# Side-chain swaps in a minibinder against CcmA

The binder covers an exposed strand edge and the neighbouring hydrophobic side chains of CcmA, a bacterial cell shape determination protein.

Target sequence: MWEKKKEVEEIKAFLGQGAEFIGKLIFNGSVRIDGNFQGEIHGQGSLVVGEGALIKANIDVKSIYISGDVQGNIEVKEKINIHSTGKFLGDVNAPVFIMEEGALFDGRSHMAEAIEKKVDCRSENT

Starting binder: SPQEFDITINDDPDLPSMIVKIGKKEYVMRSLEDAEKAVEKMKKNGVISPSLYHFIFYFFLKNQ

Computed backbone of the complex, before any changes:
């Protein structure tokens, strides 16, 4: 008997190594990208970026797991996890930001607590 | 010059499972059979690539 996972257990679509896509990807469920993608990614589930992937995109998903190279703006509703081989260059807005040992981040992380609470320095004045 | 692809994947059984838009053309796929027909049309229009082919068929073989 094996345990079921609720959110990141099933990859429904897979953009394999060597792929080159430019455009817009809109999805539900979980998607894995190991190839190159430029443009826009909008999902209501999880995005898994594999080792060797190169992503240049505006990304709006529920959660993202980065083992490859990502450049652009990321907005997530739950979390971003940059694994030990992962690299992210750009802006991120996330309520939970996890960097594993060896992960690289170069850019601006702002509004990380804004999704959890309103801007703290002035949000309690009302 | 690179061709732009807009891809929509739907979980709702009342919607097409995958829609691929390339330029002004739209390829609506509800089944593996639809995917085969769509890829043949993309081939004739010169817009299919090995990676787009594998993306489409991976999805339908995994989820059908």
């Amino acid at each position: 008997m094996w345990e079921k996972k609720k959110e990141v257990e099933e990859i429904k679509a897979f953009l394999g190594q060597g792929a080159e896509f430019i455009g817009k990807l809109i999805f539900n469920g979980s998607v894995r990208i190991d190839g190159n993608f430029q443009g826009e990614i909008h999902g209501q589930g999880s995005l898994v970026v594999g080792e060797g992937a190169l992503i240049k995109a505006n990304i709006d998903v529920k959660s993202i797991y980065i083992s490859g190279d990502v450049q652009g703006n990321i907005e997530v509703k739950e979390k971003i996890n940059i694994h030990s081989t992962g690299k992210f260059l750009g802006d991120v807005n996330a309520p939970v930001f996890i960097m594993e040992e060896g992960a690289l981040f170069d850019g601006r992380s702002h509004m990380a607590e804004a999704i959890e609470k309103k801007v703290d320095c002035r949000s309690e004045n009302t | 010059s690179p061709q732009e692809f807009d891809i929509t994947i739907n979980d709702d059984p009342d919607l097409p499972s995958m829609i691929v838009k390339i330029g002004k053309k739209e390829y609506v796929m509800r089944s593996l059979e639809d995917a085969e027909k769509a890829v043949e049309k993309m081939k004739k229009n010169g817009v299919i690539s090995p990676s787009l082919y594998h993306f489409i068929f991976y999805f339908f073989l995994k989820n059908q």

The binder's first strand pairs with target I22, K24 and I26 through backbone hydrogen bonds, while its second helix lies against target A13, F14, L15, A19 and F21. All structures and outcomes here are predictions, with no measurements behind them. Each step modifies the best design so far, called the reference, and is judged against it.

1. I7Y and K62F introduce aromatic rings. Strand residue I7 rests on target F21 and L25, while loop residue K62 grazes target I11. This form is predicted to grip the target far less tightly, and the reference stays. No reliable bound arrangement emerges. Tyrosine may crowd the paired strands, but either swap could be responsible.

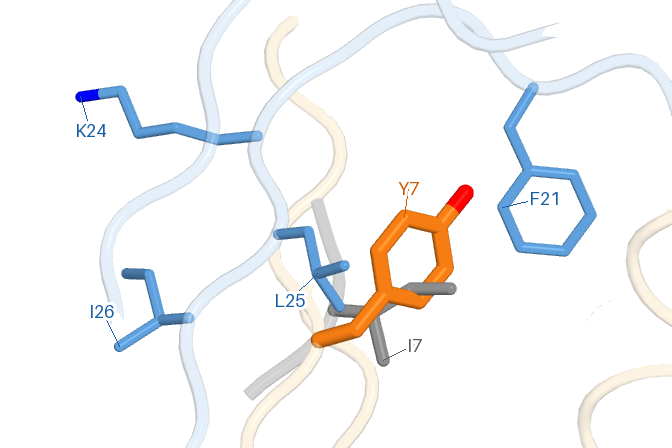
I7Y near target F21, K24, L25 and I26, with the old side chain gray, the new one orange and target residues blue. Each close-up shows one of several predicted models, with close polar atoms joined by dashes; some don't hold up in repeat predictions, and the text doesn't count them.

2. I9L alters a strand residue that pairs with target I26 and touches target F27. The swap is expected to strengthen the complex and joins the reference. Leucine keeps the same partners, so contacts do not explain the gain; its different branching may suit these particular surroundings.

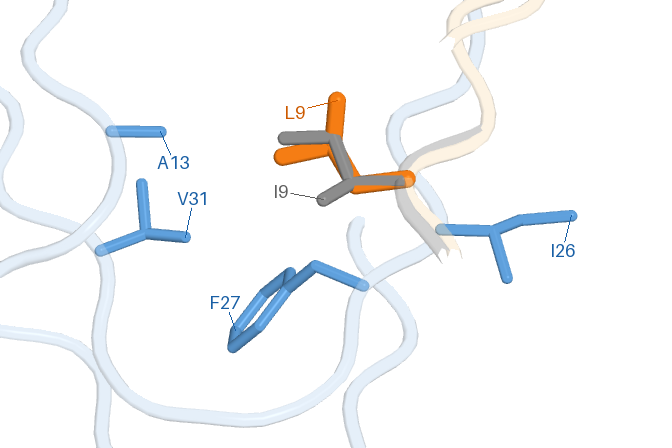
I9L beside target A13, I26, F27 and V31.

3. L9I restores isoleucine against target F27, and K62Q replaces a lysine now salt-bridged to target E10. Relative to the reference, the pair greatly weakens the predicted association and is dropped. I9 keeps the strand contacts, while Q62 only brushes target I11. Undoing the previous swap and losing the charge pair may both contribute.

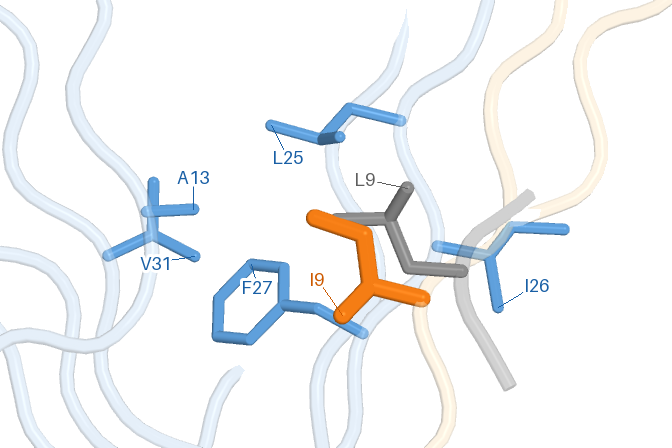
L9I among target A13, L25, I26, F27 and V31.

4. D6E accompanies K62Q. Strand residue D6 hydrogen-bonds to the backbone of target K24, and K62 pairs with target E10. According to the prediction, the binder holds the target about as well, so the reference stands. E6 lies against target K24, and both polar links vanish, suggesting that neither is essential.

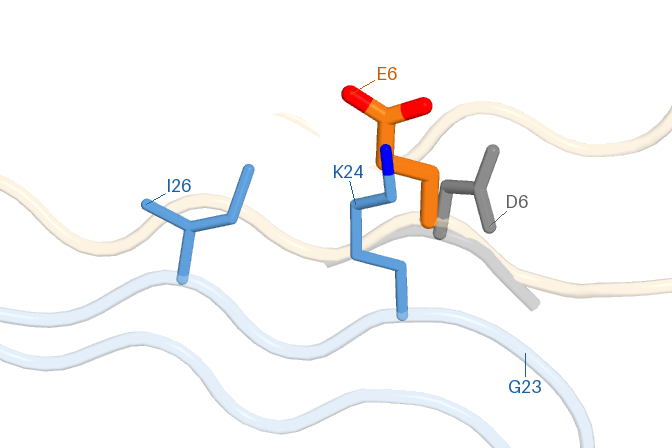
D6E beside target G23, K24 and I26.

5. D11E and P13D change the loop after the first strand. D11 salt-bridges to target K12 and touches target N28; P13 has no lasting contact. Per the model, the pair probably boosts affinity, and both are kept. E11 reaches target N28, G29 and the S30 backbone, D13 takes over the salt bridge, and binder N10 hydrogen-bonds to target N28. This wider polar network may help, though neither swap is isolated.

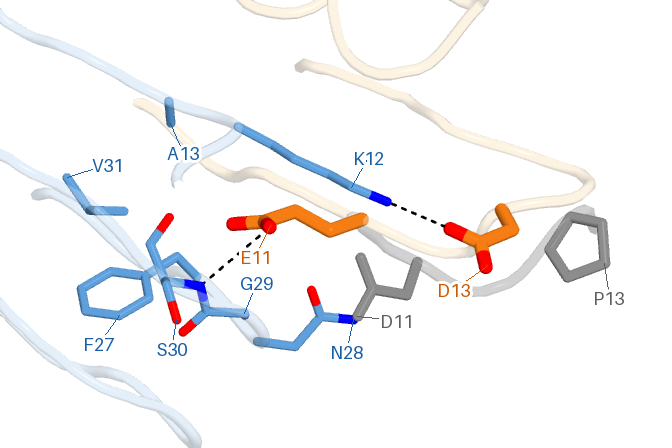
D11E and P13D near target K12, N28, G29 and S30.

6. Q3L changes an early strand residue that only skims target I22. The Q3L form is predicted to grip about as tightly and is not kept. Leucine makes the same glancing contact, probably burying little of its hydrophobic surface, and binder F5 loses contact with target F21.

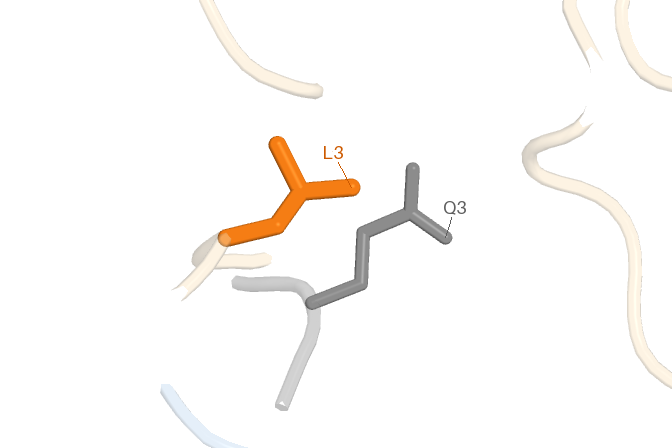
Q3L, with no target residue close enough to be drawn.

7. F55W enlarges a helix residue seated on target A13, F14 and L15. The swap is expected to weaken the complex greatly and is discarded. Tryptophan leaves target A13 and adds target F21 and L25. Touching more residues need not mean fitting better: the larger ring may disturb the seating of the helix.

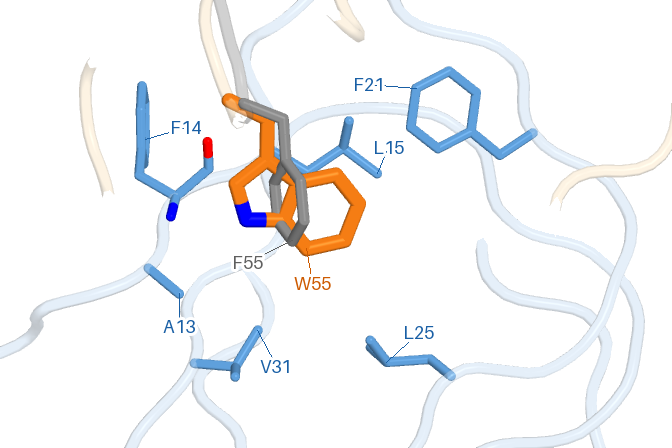
F55W among target A13, F14, L15, F21 and L25.

8. L52V shortens a helix residue lying on target F21. The computed association hardly changes relative to the reference, which stays. Valine still reaches that ring, and binder S51 gains a hydrogen bond to the target E20 backbone. A smaller hydrophobic side chain seems sufficient here.

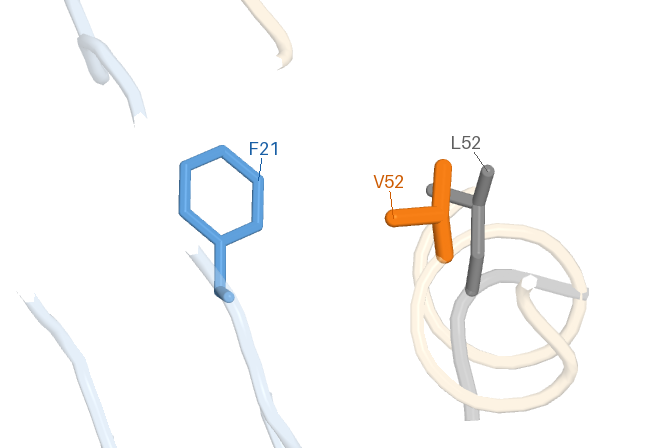
L52V beside target F21.

9. Q3L is combined with F5L. Q3 skims target I22, while F5 touches target F21 and pairs with target I22 and K24. According to the prediction, the binder becomes better at holding the target, and both swaps enter the reference. L5 keeps those contacts; L3 now forms backbone hydrogen bonds with target E20 and I22 and meets target F21, though some packing elsewhere along the strand is lost. Since Q3L alone changes little, the smaller residue at position 5 probably lets the strand pairing extend.

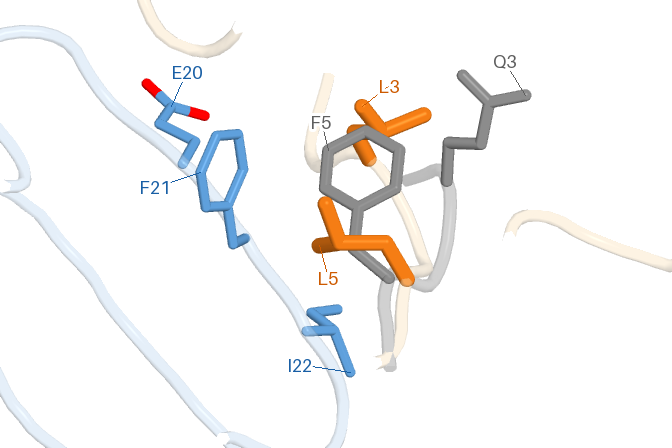
F5L and Q3L beside target E20, F21 and I22.

10. E11N shortens and neutralizes the loop residue contacting target N28, G29 and S30. Per the model, affinity probably stays about level, and E11 remains. N11 keeps only the backbone bond to target N28, and binder D13 loses its salt bridge. A new hydrogen bond from binder D12 to target N28 may compensate.

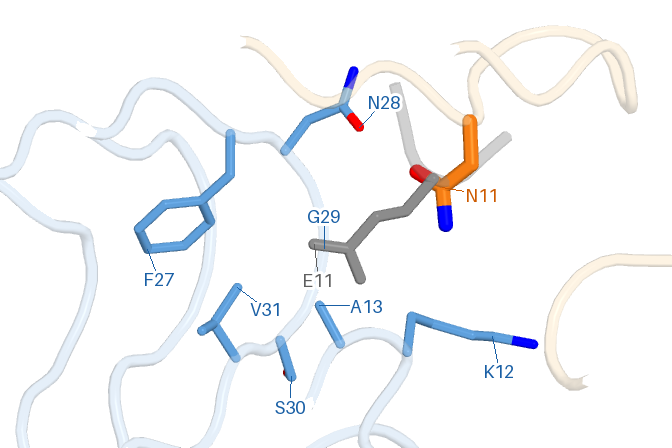
E11N near target K12, N28, G29 and S30.

11. Y58L and F59I remove two rings from the helix. Y58 covers target K12, A13 and F14, and F59 touches target A13. This form is predicted to grip less tightly and is set aside. L58 retains only target F14, while I59 still meets target A13. Reduced coverage at position 58 is a plausible cause, though the swaps are not separated.

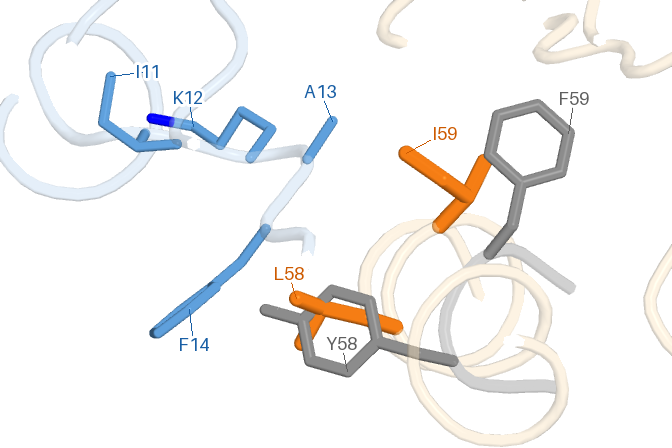
Y58L and F59I near target I11, K12, A13 and F14.

12. L3E and D6E put glutamates in the strand. L3 pairs with target E20 and I22 and touches target F21; D6 bonds to target K24. Relative to the reference, the modelled association weakens, and neither is kept. E3 has no stable contact, binder P2 also lets go, and E6 loses the hydrogen bond. A negative charge near target E20 and the hydrophobic F21 may peel the strand end away, although D6E could contribute.

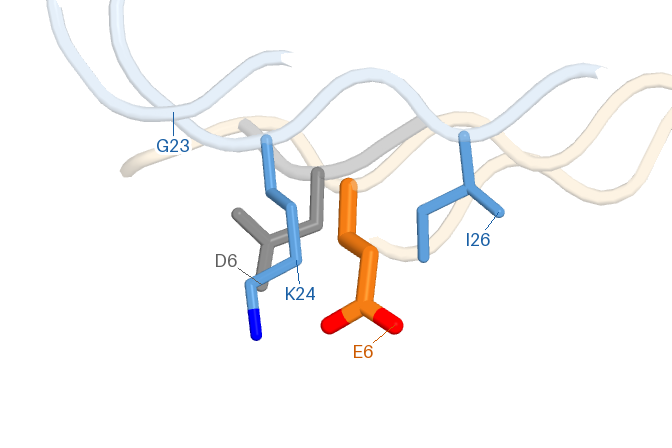
D6E near target G23, K24 and I26.

13. L5F and L9Y enlarge strand residues resting on target F21 and F27, respectively. According to the prediction, the binder becomes far worse at holding the target, so both leucines stay. Its placement is too uncertain to assign contacts. Phenylalanine may undo the gain of step 9, and tyrosine may be too bulky.

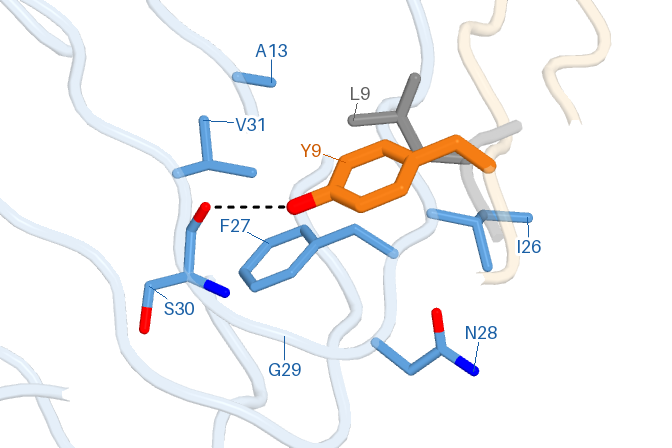
L9Y near target A13, I26, F27 and V31.

14. E4K reverses a strand charge that grazes target I22, and L52I reshapes the helix contact with target F21. Per the model, the pair probably leaves affinity much as it is, and the reference stands. K4 stays peripheral and I52 still meets the ring, consistent with a tolerant hydrophobic site.

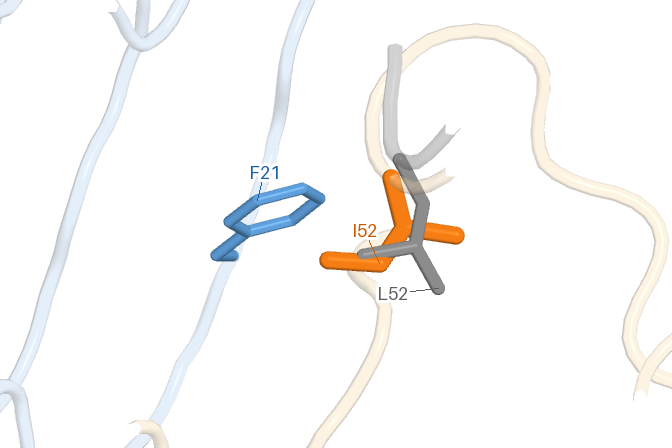
L52I beside target F21.

15. L9I comes with K62N. L9 lies on target F27, while K62 now only brushes target E10. This form is predicted to grip about as tightly and is not adopted. I9 keeps the strand contacts, and N62 touches target K12. Compared with steps 2 and 3, this suggests that leucine's advantage depends on the surrounding sequence.

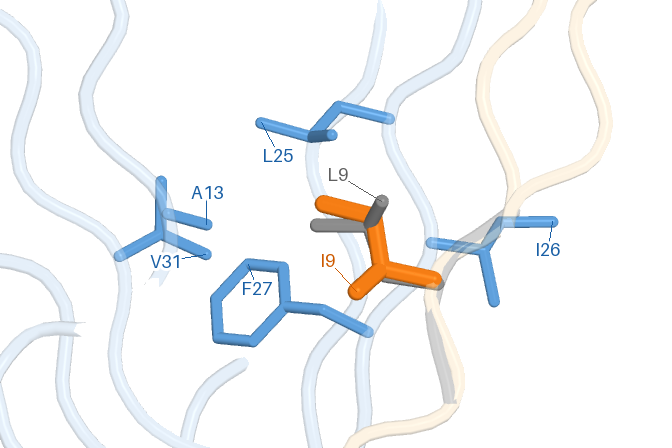
L9I near target A13, L25, I26, F27 and V31.

16. D6N and E11L remove two negative charges. D6 bonds to target K24, and E11 contacts target N28, G29 and S30. The pair is expected to weaken the complex and is dropped. N6 keeps its contacts; L11 lies against target K12 and N28 but loses target G29 and S30. Binder D13 loses its salt bridge, and binder L3 partly detaches. Leucine may suit this polar loop poorly, though its effect is not isolated.

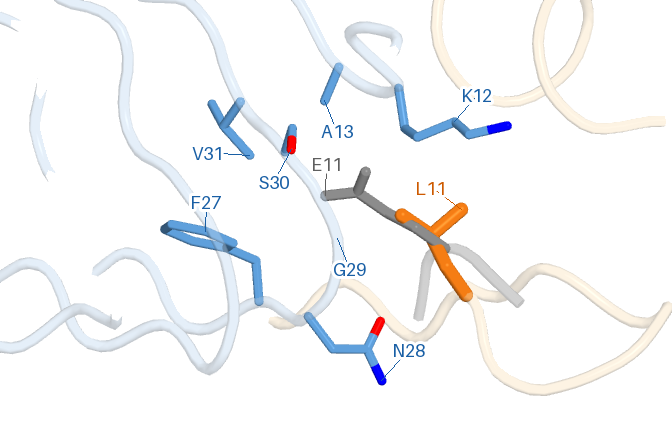
E11L near target K12, N28, G29 and S30.

17. E4K alone changes the strand residue that skims target I22. The predicted association is essentially that of the reference, which stays. Lysine makes the same marginal contact, so charge here probably matters little.

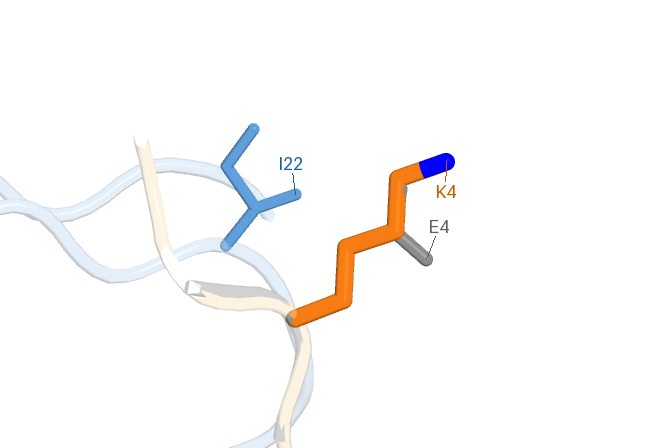
E4K beside target I22.

18. L9I and E11D restore two starting residues. L9 touches target F27, and E11 spans target N28 to S30. According to the prediction, the binder is about as good at holding the target, and the reference is retained. I9 keeps its contacts, while D11 keeps only the backbone bond to target N28, suggesting that glutamate's extra reach is dispensable here.

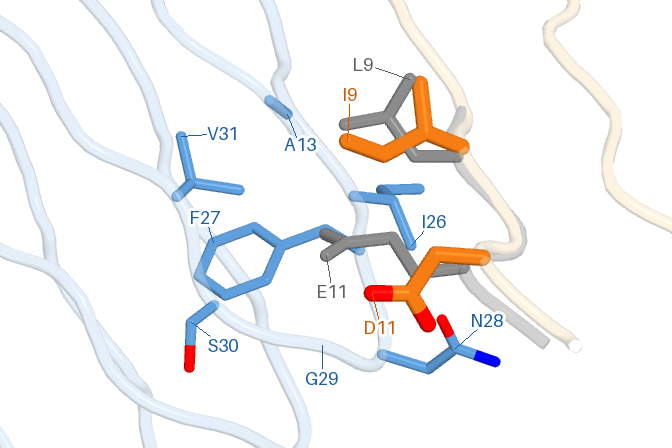
L9I and E11D near target I26, F27, N28, G29 and S30.

The best design is the one from step 9, carrying Q3L, F5L, I9L, D11E and P13D. It is predicted to bind far better than the start, with a confidently modelled interface.

Final binder: SPLELDITLNEDDDLPSMIVKIGKKEYVMRSLEDAEKAVEKMKKNGVISPSLYHFIFYFFLKNQ

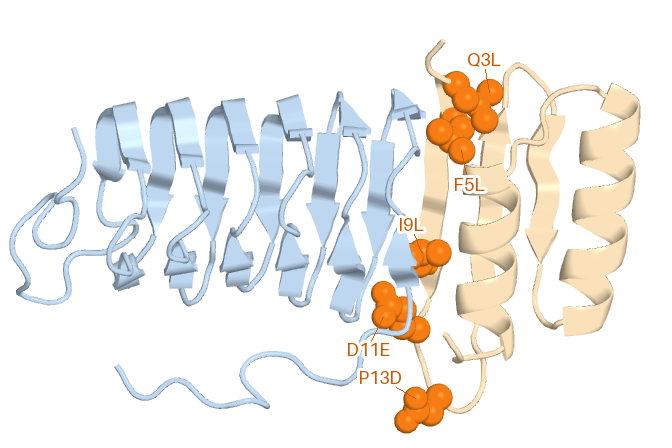
The final complex, with the target pale blue, the binder pale orange and side chains that differ from the start as orange spheres.

Against this target, the predictions favor a binder strand paired along target E20 to I26, with medium-sized aliphatic side chains at binder positions 3, 5, 7 and 9 meeting target F21, L25 and F27. Leucines at 3 and 5 are favored together, while leucine's edge over isoleucine at 9 depends on context. In the following loop they favor polar residues near target K12 and N28, such as binder E11 with D13, although asparagine or aspartate also serves at 11.

On the binder's helix, they favor keeping F55 and the Y58/F59 pair over target K12 to L15. Binder position 52 accepts leucine, valine or isoleucine, and position 4 accepts either charge. They disfavor tryptophan at binder position 55 and, on the evidence of paired swaps only, aromatic rings at 5, 7 or 9, glutamate at 3 and leucine at 11.